Side-chain swaps in a minibinder against RecF

The target is the DNA replication and repair protein RecF from Pseudomonadota.

Target sequence: MLCIDQLKAVSVRNLGEFSIEPAARLNFFYGPNASGKTSILECVYLLSRIKSFRSKRINDVVTRGEQKLSVFAKGLNQGKSFSVGIEKGRGITAIKYNGEVIQTASEQAKRLPVYVLTPDHHILFTGTPKDRRHWLDWSLFHVEQDYISVWKSYHRALRHRNTLLKTERSIDASELAGWEKLMAEEAIKIDSMRKRYISSLNQILNKQYLPQVLSSAGMVEYLNQAYENQDLVSLFSENRNNDVKKGYTGLGPHRTDISFSYDDFNVAKHLSRGQTKLFGAALISSQIEILKKSNIDAMILVDDLDAELDETSSKKMFDLLMSNNVQTFVSSLTKPSWFEAEKSNNAVFHVKHGKVEKMIE

Starting binder sequence: MTLTEAIVKELKPILENIEDGKYYIIQEDSLFGHNYDGYEVYPDTLVIQSEDGQEIEIEDLYFEDKSGKEYFINKAKII

Backbone model:
């Protein structure tokens, strides 16, 4: 099991410097809006992802007037102690894990997988194909050992092809064909891995998690029909002129989309915000189940637990996420009537005016 | 050479009115998020800021180096 049992932060948003001891199962943070409860969850996310789930701009996350933020945690991962620390600011990124410098955010994310459900979770469904590809590629990175290298190889070849198509016609045609061959080979691997993941996701989603919160079936579908089962080398060669006119390579895994449907209707167009949140929670639980099959543990962050939901639906979603049996951090305006704080692996914190206080319950 | 120095060097032939001096990364939107003065950095949206506050937005960057050279960029604008 992966869990943190000490969390410290300095210079994060409007939070005062704090140190808390999270419980192994559930950590519940309640308080008024703008009190800092989401920023505490953001501290946990920063340890994993080295960025905020709320803002792309680092200056929005660093306390006004400060140069950098710092977050530190200690914990256990499958019985082994670990420590992790980050510093982040304008032009500053430093990551340490067990005293060793970590060079990339993806390497860090493998050590501390974190899933977050926020009020902005609907962007997976209503956003762009790029948003959905990033979600899928991120998911595959954790469970497919070769995925990042295949992804890198494909995108490298793609960039070389695009560059050659934009330069003078004196470029060696055999060089262009070489990149197109590599693109085709890596595309087949990407599509195969994406389809395998989506197949597993659909099975788990419909058998185990979606029924806990909604009454009909869901479907995640990989949309590569435009080139599926075609000779990709020939396709790239035949589309050279069109791709020059467009200014980009128009077909391939870098252009595909993923669809999410519920009861045969597109989630983004037909589900309420509450239903979309429940669908998103079921997706997260299903993804964590896939990780567990690979002997990988994760943590869950739930920002604004009852937003968009009545009390009954909020409880169903909470019970679903807790069924993954992973360390969970929850923010909410108030404690729900159904909440039981008395279990030994649970902690409750009150947050006000940027200060965090553990409650005796 | 730092990553931002290398980036600015690649930008000067294609973008007018780039301020002199040091630049800092203030926003990055990369799928696999990568590091800096050993380069590497993948397809990305970056925003870099000069000491005097000029911001340059860069899309689809790439990079690499430490003897793997490469680079690219694609699009850049002062914002």
């Amino acid at each position: 099991m992966l869990c943190i049992d000490q969390l410290k932060a300095v210079s994060v948003r409007n939070l005062g410097e704090f140190s808390i001891e999270p419980a192994a199962r559930l950590n519940f943070f309640y308080g008024p809006n703008a009190s800092g409860k989401t920023s505490i969850l953001e501290c946990v996310y920063l340890l994993s992802r080295i960025k905020s789930f709320r803002s792309k701009r680092i200056n929005d996350v660093v306390t006004r007037g400060e140069q950098k933020l710092s977050v530190f945690a200690k914990g256990l991962n499958q019985g082994k102690s670990f420590s992790v620390g980050i510093e982040k600011g304008r032009g500053i990124t430093a990551i340490k894990y067990n005293g060793e410098v970590i060079q990339t955010a993806s390497e860090q994310a493998k050590r501390l997988p974190v899933y977050v459900l926020t009020p902005d979770h609907h962007i997976l469904f209503t956003g762009t194909p790029k948003d959905r590809r990033h979600w899928l590629d991120w998911s595959l990175f954790h469970v497919e050992q070769d995925y990042i290298s295949v992804w890198k190889s494909y995108h490298r070849a793609l960039r070389h092809r695009n560059t050659l198509l934009k330069t003078e016609r004196s470029i060696d045609a055999s060089e262009l064909a070489g990149w197109e061959k590599l693109m085709a080979e890596e595309a087949i691997k990407i599509d195969s891995m994406r389809k395998r993941y989506i197949s597993s996701l659909n099975q788990i989603l419909n058998k185990q998690y979606l029924p806990q919160v909604l009454s009909s079936a869901g479907m995640v579908e990989y949309l590569n029909q435009a080139y599926e089962n075609q000779d990709l080398v020939s396709l790239f060669s035949e589309n050279r002129n069109n791709d020059v006119k467009k200014g980009y390579t128009g077909l391939g895994p870098h252009r595909t989309d993923i669809s999410f449907s519920y009861d045969d209707f597109n989630v983004a167009k037909h589900l309420s915000r509450g239903q979309t949140k429940l669908f998103g929670a079921a997706l997260i639980s299903s993804q964590i189940e896939i990780l567990k099959k690979s002997n990988i543990d994760a943590m869950i962050l739930v920002d604004d637990l009852d937003a968009e939901l009545d009390e009954t639906s909020s409880k169903k979603m909470f019970d679903l996420l807790m069924s993954n049996n992973v360390q969970t951090f929850v923010s909410s305006l108030t404690k729900p009537s159904w909440f039981e704080a008395e279990k030994s692996n649970n902690a409750v914190f009150h947050v006000k005016h940027g200060k965090v206080e553990k409650m005796i319950e | 050479m730092t990553l931002t120095e290398a980036i600015v060097k690649e930008l000067k032939p294609i973008l007018e009115n780039i301020e002199d001096g040091k630049y800092y990364i203030i926003q990055e939107d990369s799928l696999f998020g990568h590091n800096y003065d050993g380069y590497e950095v993948y397809p990305d949206t970056l925003v870099i800021q000069s000491e005097d506050g000029q911001e340059i937005e860069i899309e689809d960057l790439y990079f690499e180096d430490k003897s793997g050279k490469e680079y690219f960029i694609n699009k850049a604008k002062i914002i």

All structures and binding effects here come from computation, not from measurement.

Is swapping the binder's Phe32 to Val and Gly33 to Leu bad news for binding? Yes, predicted binding suffers, and the starting sequence remains the working design. The loop residue Phe32 nestles among the target's Ser106, Asp137, Phe141, Ile148 and Trp151, whereas the smaller Val reaches only Phe141 and Trp151. Leu33 loses glycine's backbone hydrogen bond to target Ala105. Either loss could be responsible.

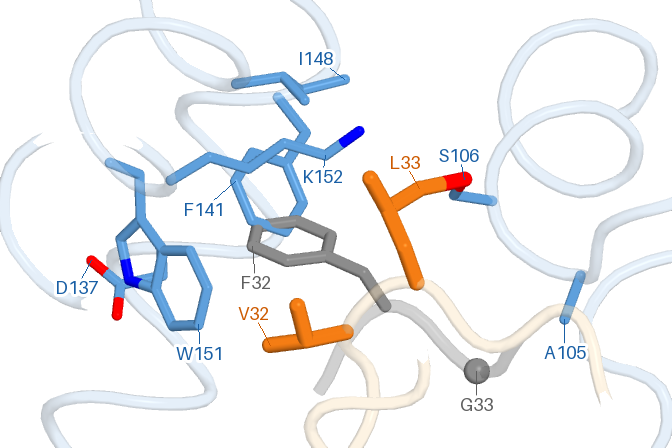
Phe32 to Val and Gly33 to Leu, with old side chains gray, new ones orange, and target residues, including Ala105, Phe141 and Trp151, blue. In every panel, a dashed line is a polar contact in that particular model; only those that persist from model to model count as bonds in the text.

In which direction do His34 to Ile and Tyr42 to Glu push binding? Upward, by prediction, and both loop swaps join the working design. His34 touches target Thr104, while Ile also reaches the target's Ile50 and Ala105, plausibly a better nonpolar fit. Glu42 lies against target Lys152, as Tyr does. Neither swap can take the credit alone.

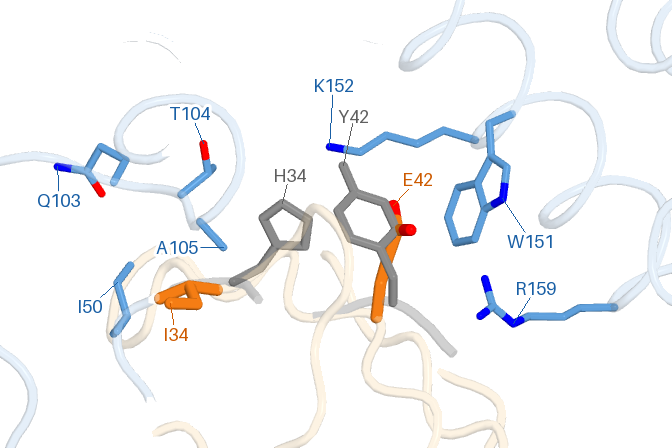
His34 to Ile and Tyr42 to Glu, with target Ile50, Thr104, Ala105 and Lys152.

Which label fits Asp44 to Tyr with Gln49 to Trp: beneficial, detrimental or neutral? Strongly detrimental in the model, so both are dropped. Loop residue Asp44 forms a salt bridge with target Lys130 and a hydrogen bond with target His134, while Gln49, on the second strand, hydrogen-bonds to target Arg90. The aromatic replacements keep contact but lose these bonds, suggesting that bulk cannot replace polar pairing here.

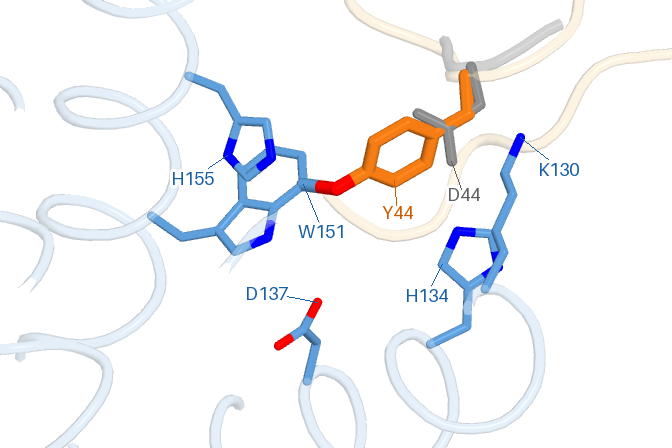
Asp44 to Tyr, with target Lys130, His134 and Trp151.

Would Pro43 to Ala tighten or loosen the grip on the target? It is predicted to tighten it, and Ala43 enters the working design. Neither residue holds a contact with RecF, but removing proline's constraint may let the loop settle differently. The binder gains backbone hydrogen bonds from Ser30 to target Lys51 and from Phe32 to target Ser106, and Glu42 meets target Trp151, although salt bridges from binder Glu28 and Asp29 disappear.

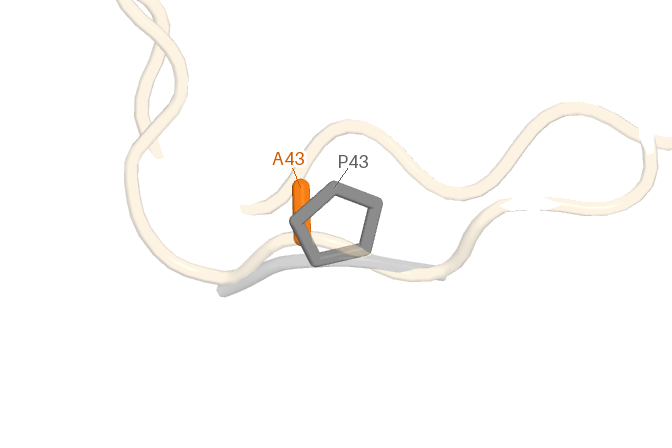
Pro43 to Ala, with no target residue near enough to draw.

Does Ile79 to Trp hurt or help binding? Neither, as computed, and the working design stands. The binder's terminal Ile only grazes target Arg57, and Trp finds no lasting partner, so its larger surface apparently goes unused.

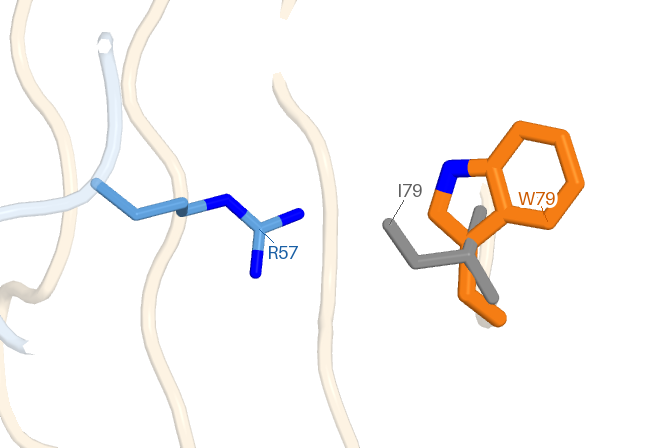
Ile79 to Trp, with target Arg57.

Are Ile26 to Asp and Glu70 to Gln bad news for binding? Yes, modelled binding falls, and neither is kept. On the first strand, Asp26 gains a salt bridge to target Arg57 and a hydrogen bond to target Asn59, but gives up isoleucine's contact with target Arg90. In a loop, uncharged Gln70 loses glutamate's salt bridge to target Arg156 and hydrogen bond to target His160. The new bonds seem not to cover the combined losses.

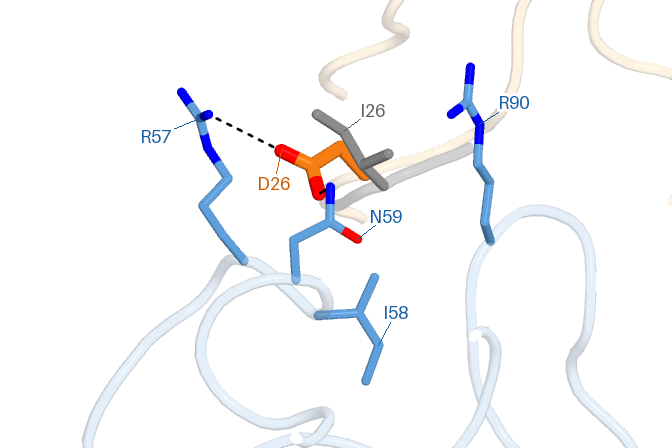
Ile26 to Asp, with target Arg57, Ile58, Asn59 and Arg90.

Which way do Ile26 to Val and Tyr36 to Glu push binding? Downward, the prediction says, so the working design is unchanged. Val26 keeps the backbone bond to target Ile58 but, being shorter, no longer rests against target Arg57. In the loop, Tyr36 lies on target Thr93, which Glu scarcely reaches. Thinner packing at either site may explain the decline.

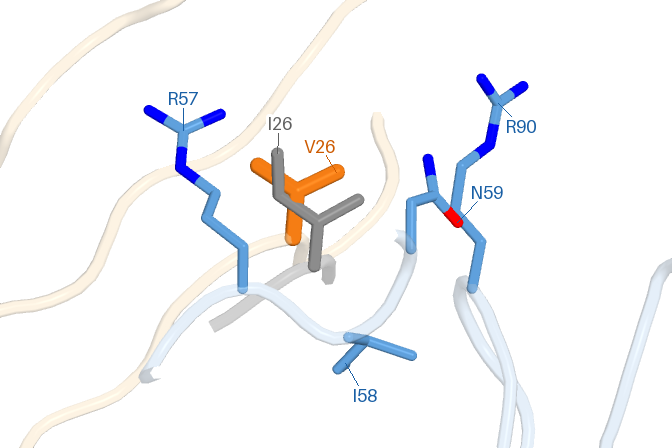
Ile26 to Val, with target Arg57, Ile58 and Arg90.

Is Asp52 to Asn beneficial, detrimental or neutral? Neutral, by prediction, and Asp stays. This binder loop position has no stable contact with RecF either way, so its charge probably matters little.

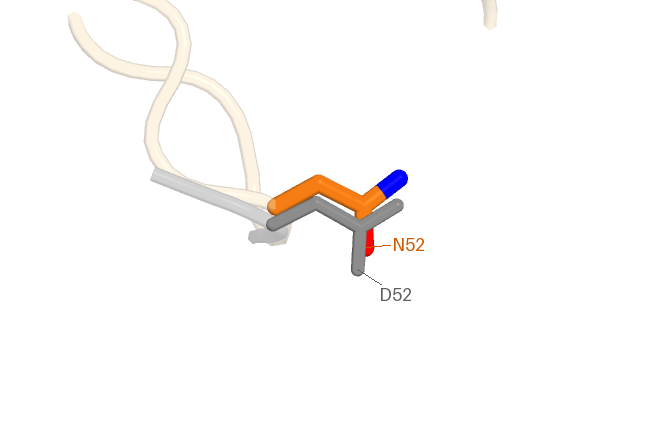
Asp52 to Asn, with no target residue within drawing range.

Would Ser67 to Asn tighten or loosen the grip? Neither is expected, and the swap is not adopted. One small polar side chain replaces another in a loop, and neither engages the target.

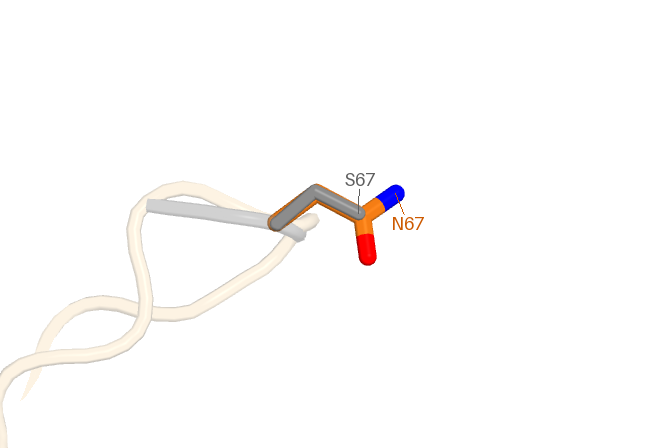
Ser67 to Asn, with no target residue close enough to show.

Do Ser30 to Tyr and Phe32 to Arg hurt or help? They hurt predicted binding badly and are discarded. Tyr30 picks up the target's His134 and Trp138 but loses the backbone bond to target Lys51. Of phenylalanine's packing partners, Arg32 retains only target Trp151, and neighbouring backbone bonds rearrange. A charged side chain probably suits this largely hydrophobic pocket poorly, though Tyr30 may share the blame.

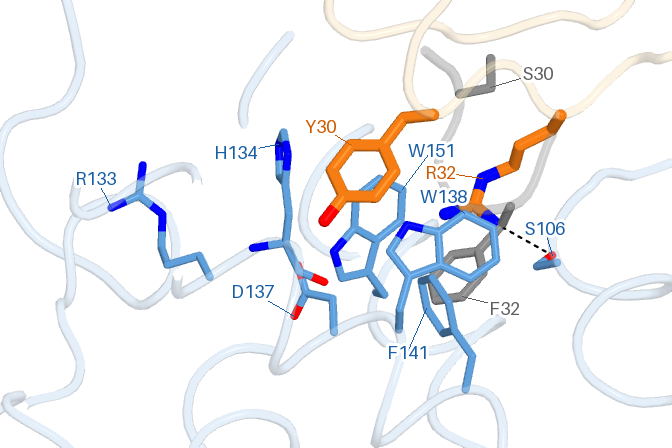
Ser30 to Tyr and Phe32 to Arg, the old binder overlaid on the new pose, with target His134, Trp138, Phe141 and Trp151.

Is Gln27 to Tyr with Glu42 to Pro bad news? Yes, computed binding suffers greatly, and the working design holds. On the first strand, Tyr27 still touches target Lys56 but loses glutamine's hydrogen bond and packing with target Arg57. Pro42 contacts target Lys152 instead of Trp151 and may strain its loop. Binder Gly33 also loses its bond to target Ala105, so the damage could have several sources.

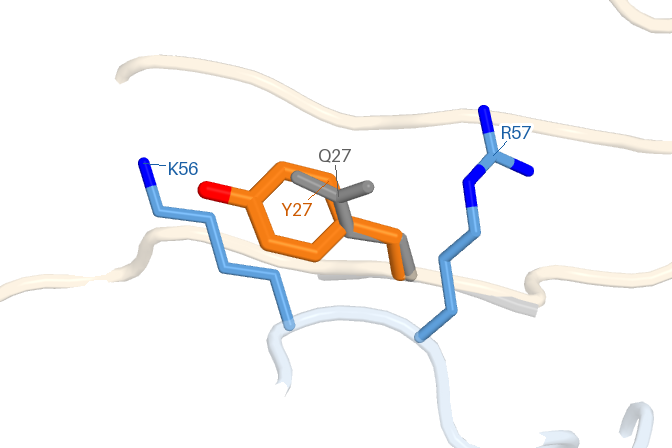
Gln27 to Tyr, with target Lys56 and Arg57.

In which direction do Ile34 to Leu and Gln49 to Trp move binding? Sharply downward in the model, so neither carries forward. Leu34 keeps the same target partners, Ile50 and Thr104, whereas Trp49 again trades the hydrogen bond to target Arg90 for simple contact. That makes Trp49 the likelier cause, although it is never tested alone.

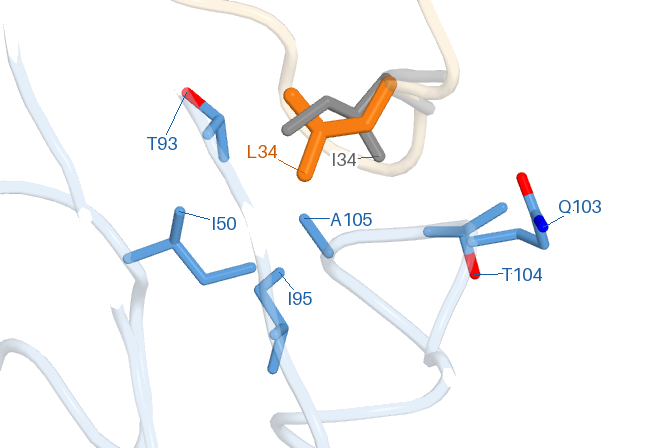
Ile34 to Leu, with target Ile50 and Thr104.

Which label suits Gln49 to Phe with Glu51 to Asp: beneficial, detrimental or neutral? Detrimental, as predicted, and both are set aside. The Phe49 ring cannot supply glutamine's hydrogen bond and only brushes target Arg90, as does either acid at binder loop position 51. The lost bond is again the natural suspect.

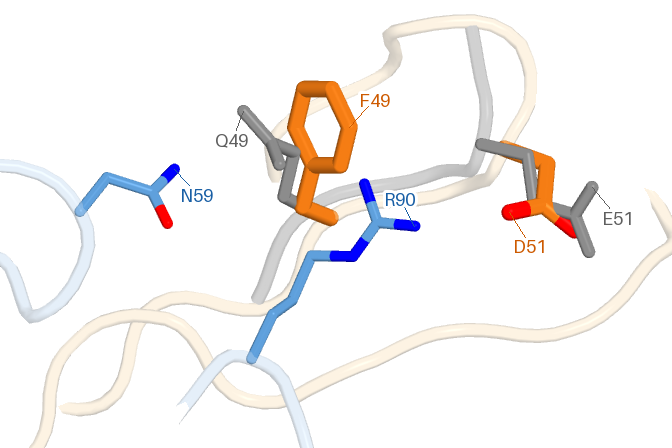
Gln49 to Phe and Glu51 to Asp, with target Asn59 and Arg90.

Would Glu42 to Trp tighten or loosen the hold on RecF? Likely neither: predicted binding is about the same, and Glu stays. Trp spans the target's Trp151 and Lys152, where Glu touches just Trp151, but binder Phe32 loses a hydrogen bond to target Ser106. The changes may cancel, or this position may simply be tolerant.

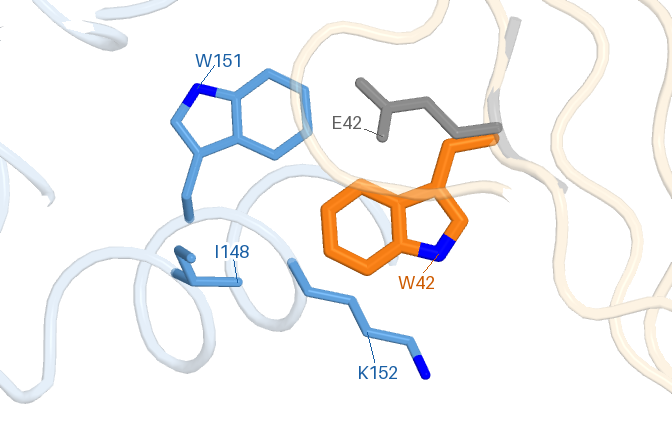
Glu42 to Trp, with target Ile148, Trp151 and Lys152.

Does Ser50 to Gln hurt or help? Neither, in the prediction, so the working design keeps Ser. This second-strand residue only skims target Arg90, and Gln makes no lasting contact, leaving apparently little to gain or lose.

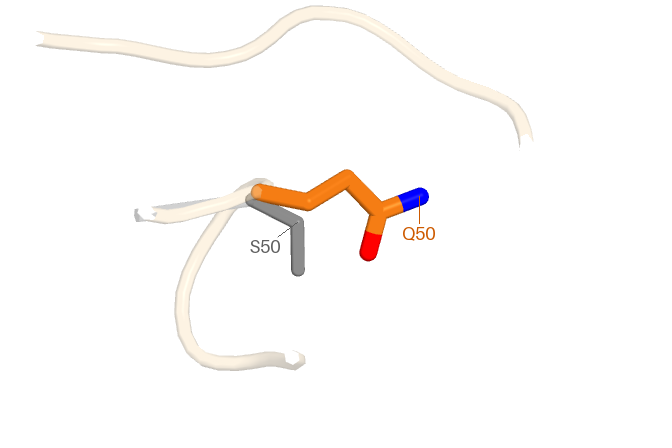
Ser50 to Gln, with no target residue near enough to appear.

Are Tyr36 to Gln and Ser50 to Asp bad news for binding? Yes, modelled binding drops steeply, and both are rejected. Gln36 loses the ring's contact with target Thr93, while Asp50, like Ser, hardly meets target Arg90. Binder Gly33 loses its bond to target Ala105, as in the Glu36 design. Tyr36 may therefore brace this loop, though an effect of Asp50 cannot be excluded.

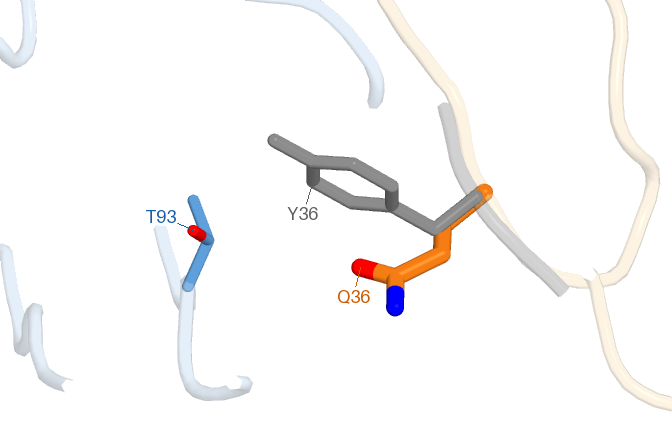
Tyr36 to Gln, with target Thr93.

The best design overall carries His34 to Ile, Tyr42 to Glu and Pro43 to Ala. It is predicted to bind better than the start, with a confidently modelled interface.

Final binder sequence: MTLTEAIVKELKPILENIEDGKYYIIQEDSLFGINYDGYEVEADTLVIQSEDGQEIEIEDLYFEDKSGKEYFINKAKII

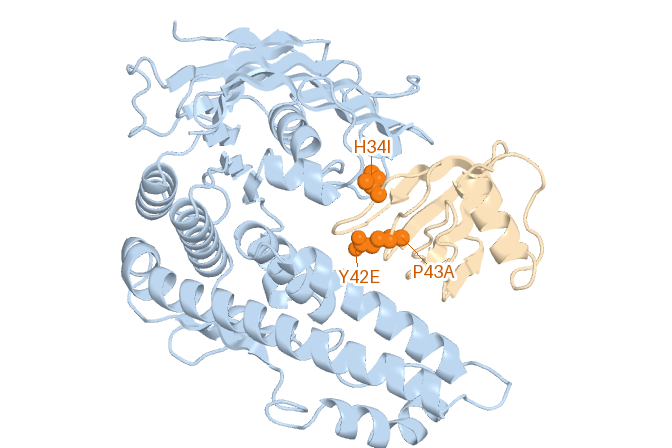
The whole final complex, with the target pale blue, the binder pale orange, and side chains that differ from the start as orange spheres.

The predictions favor a binder whose Ile25 and Ile26 bond through the backbone to the target's Gly91 and Ile58, and whose following loop sets a large hydrophobic ring, Phe32, among the target's Phe141, Ile148 and Trp151. That loop fares best with Gly33, a branched nonpolar Ile34 and an aromatic Tyr36. Binder position 43 prefers Ala to Pro, while position 42 accepts Glu or Trp.

Around this core, the predictions favor polar partners for RecF's basic residues: Gln27 for target Arg57, Gln49 for target Arg90, Asp44 for target Lys130 and Glu70 for target Arg156. They argue against replacing those bonds with aromatic bulk, shrinking or charging position 32, or trimming the packing at 26 and 36, although these warnings all rest on paired swaps. Single swaps at binder positions 50, 52, 67 and 79 bring no predicted gain.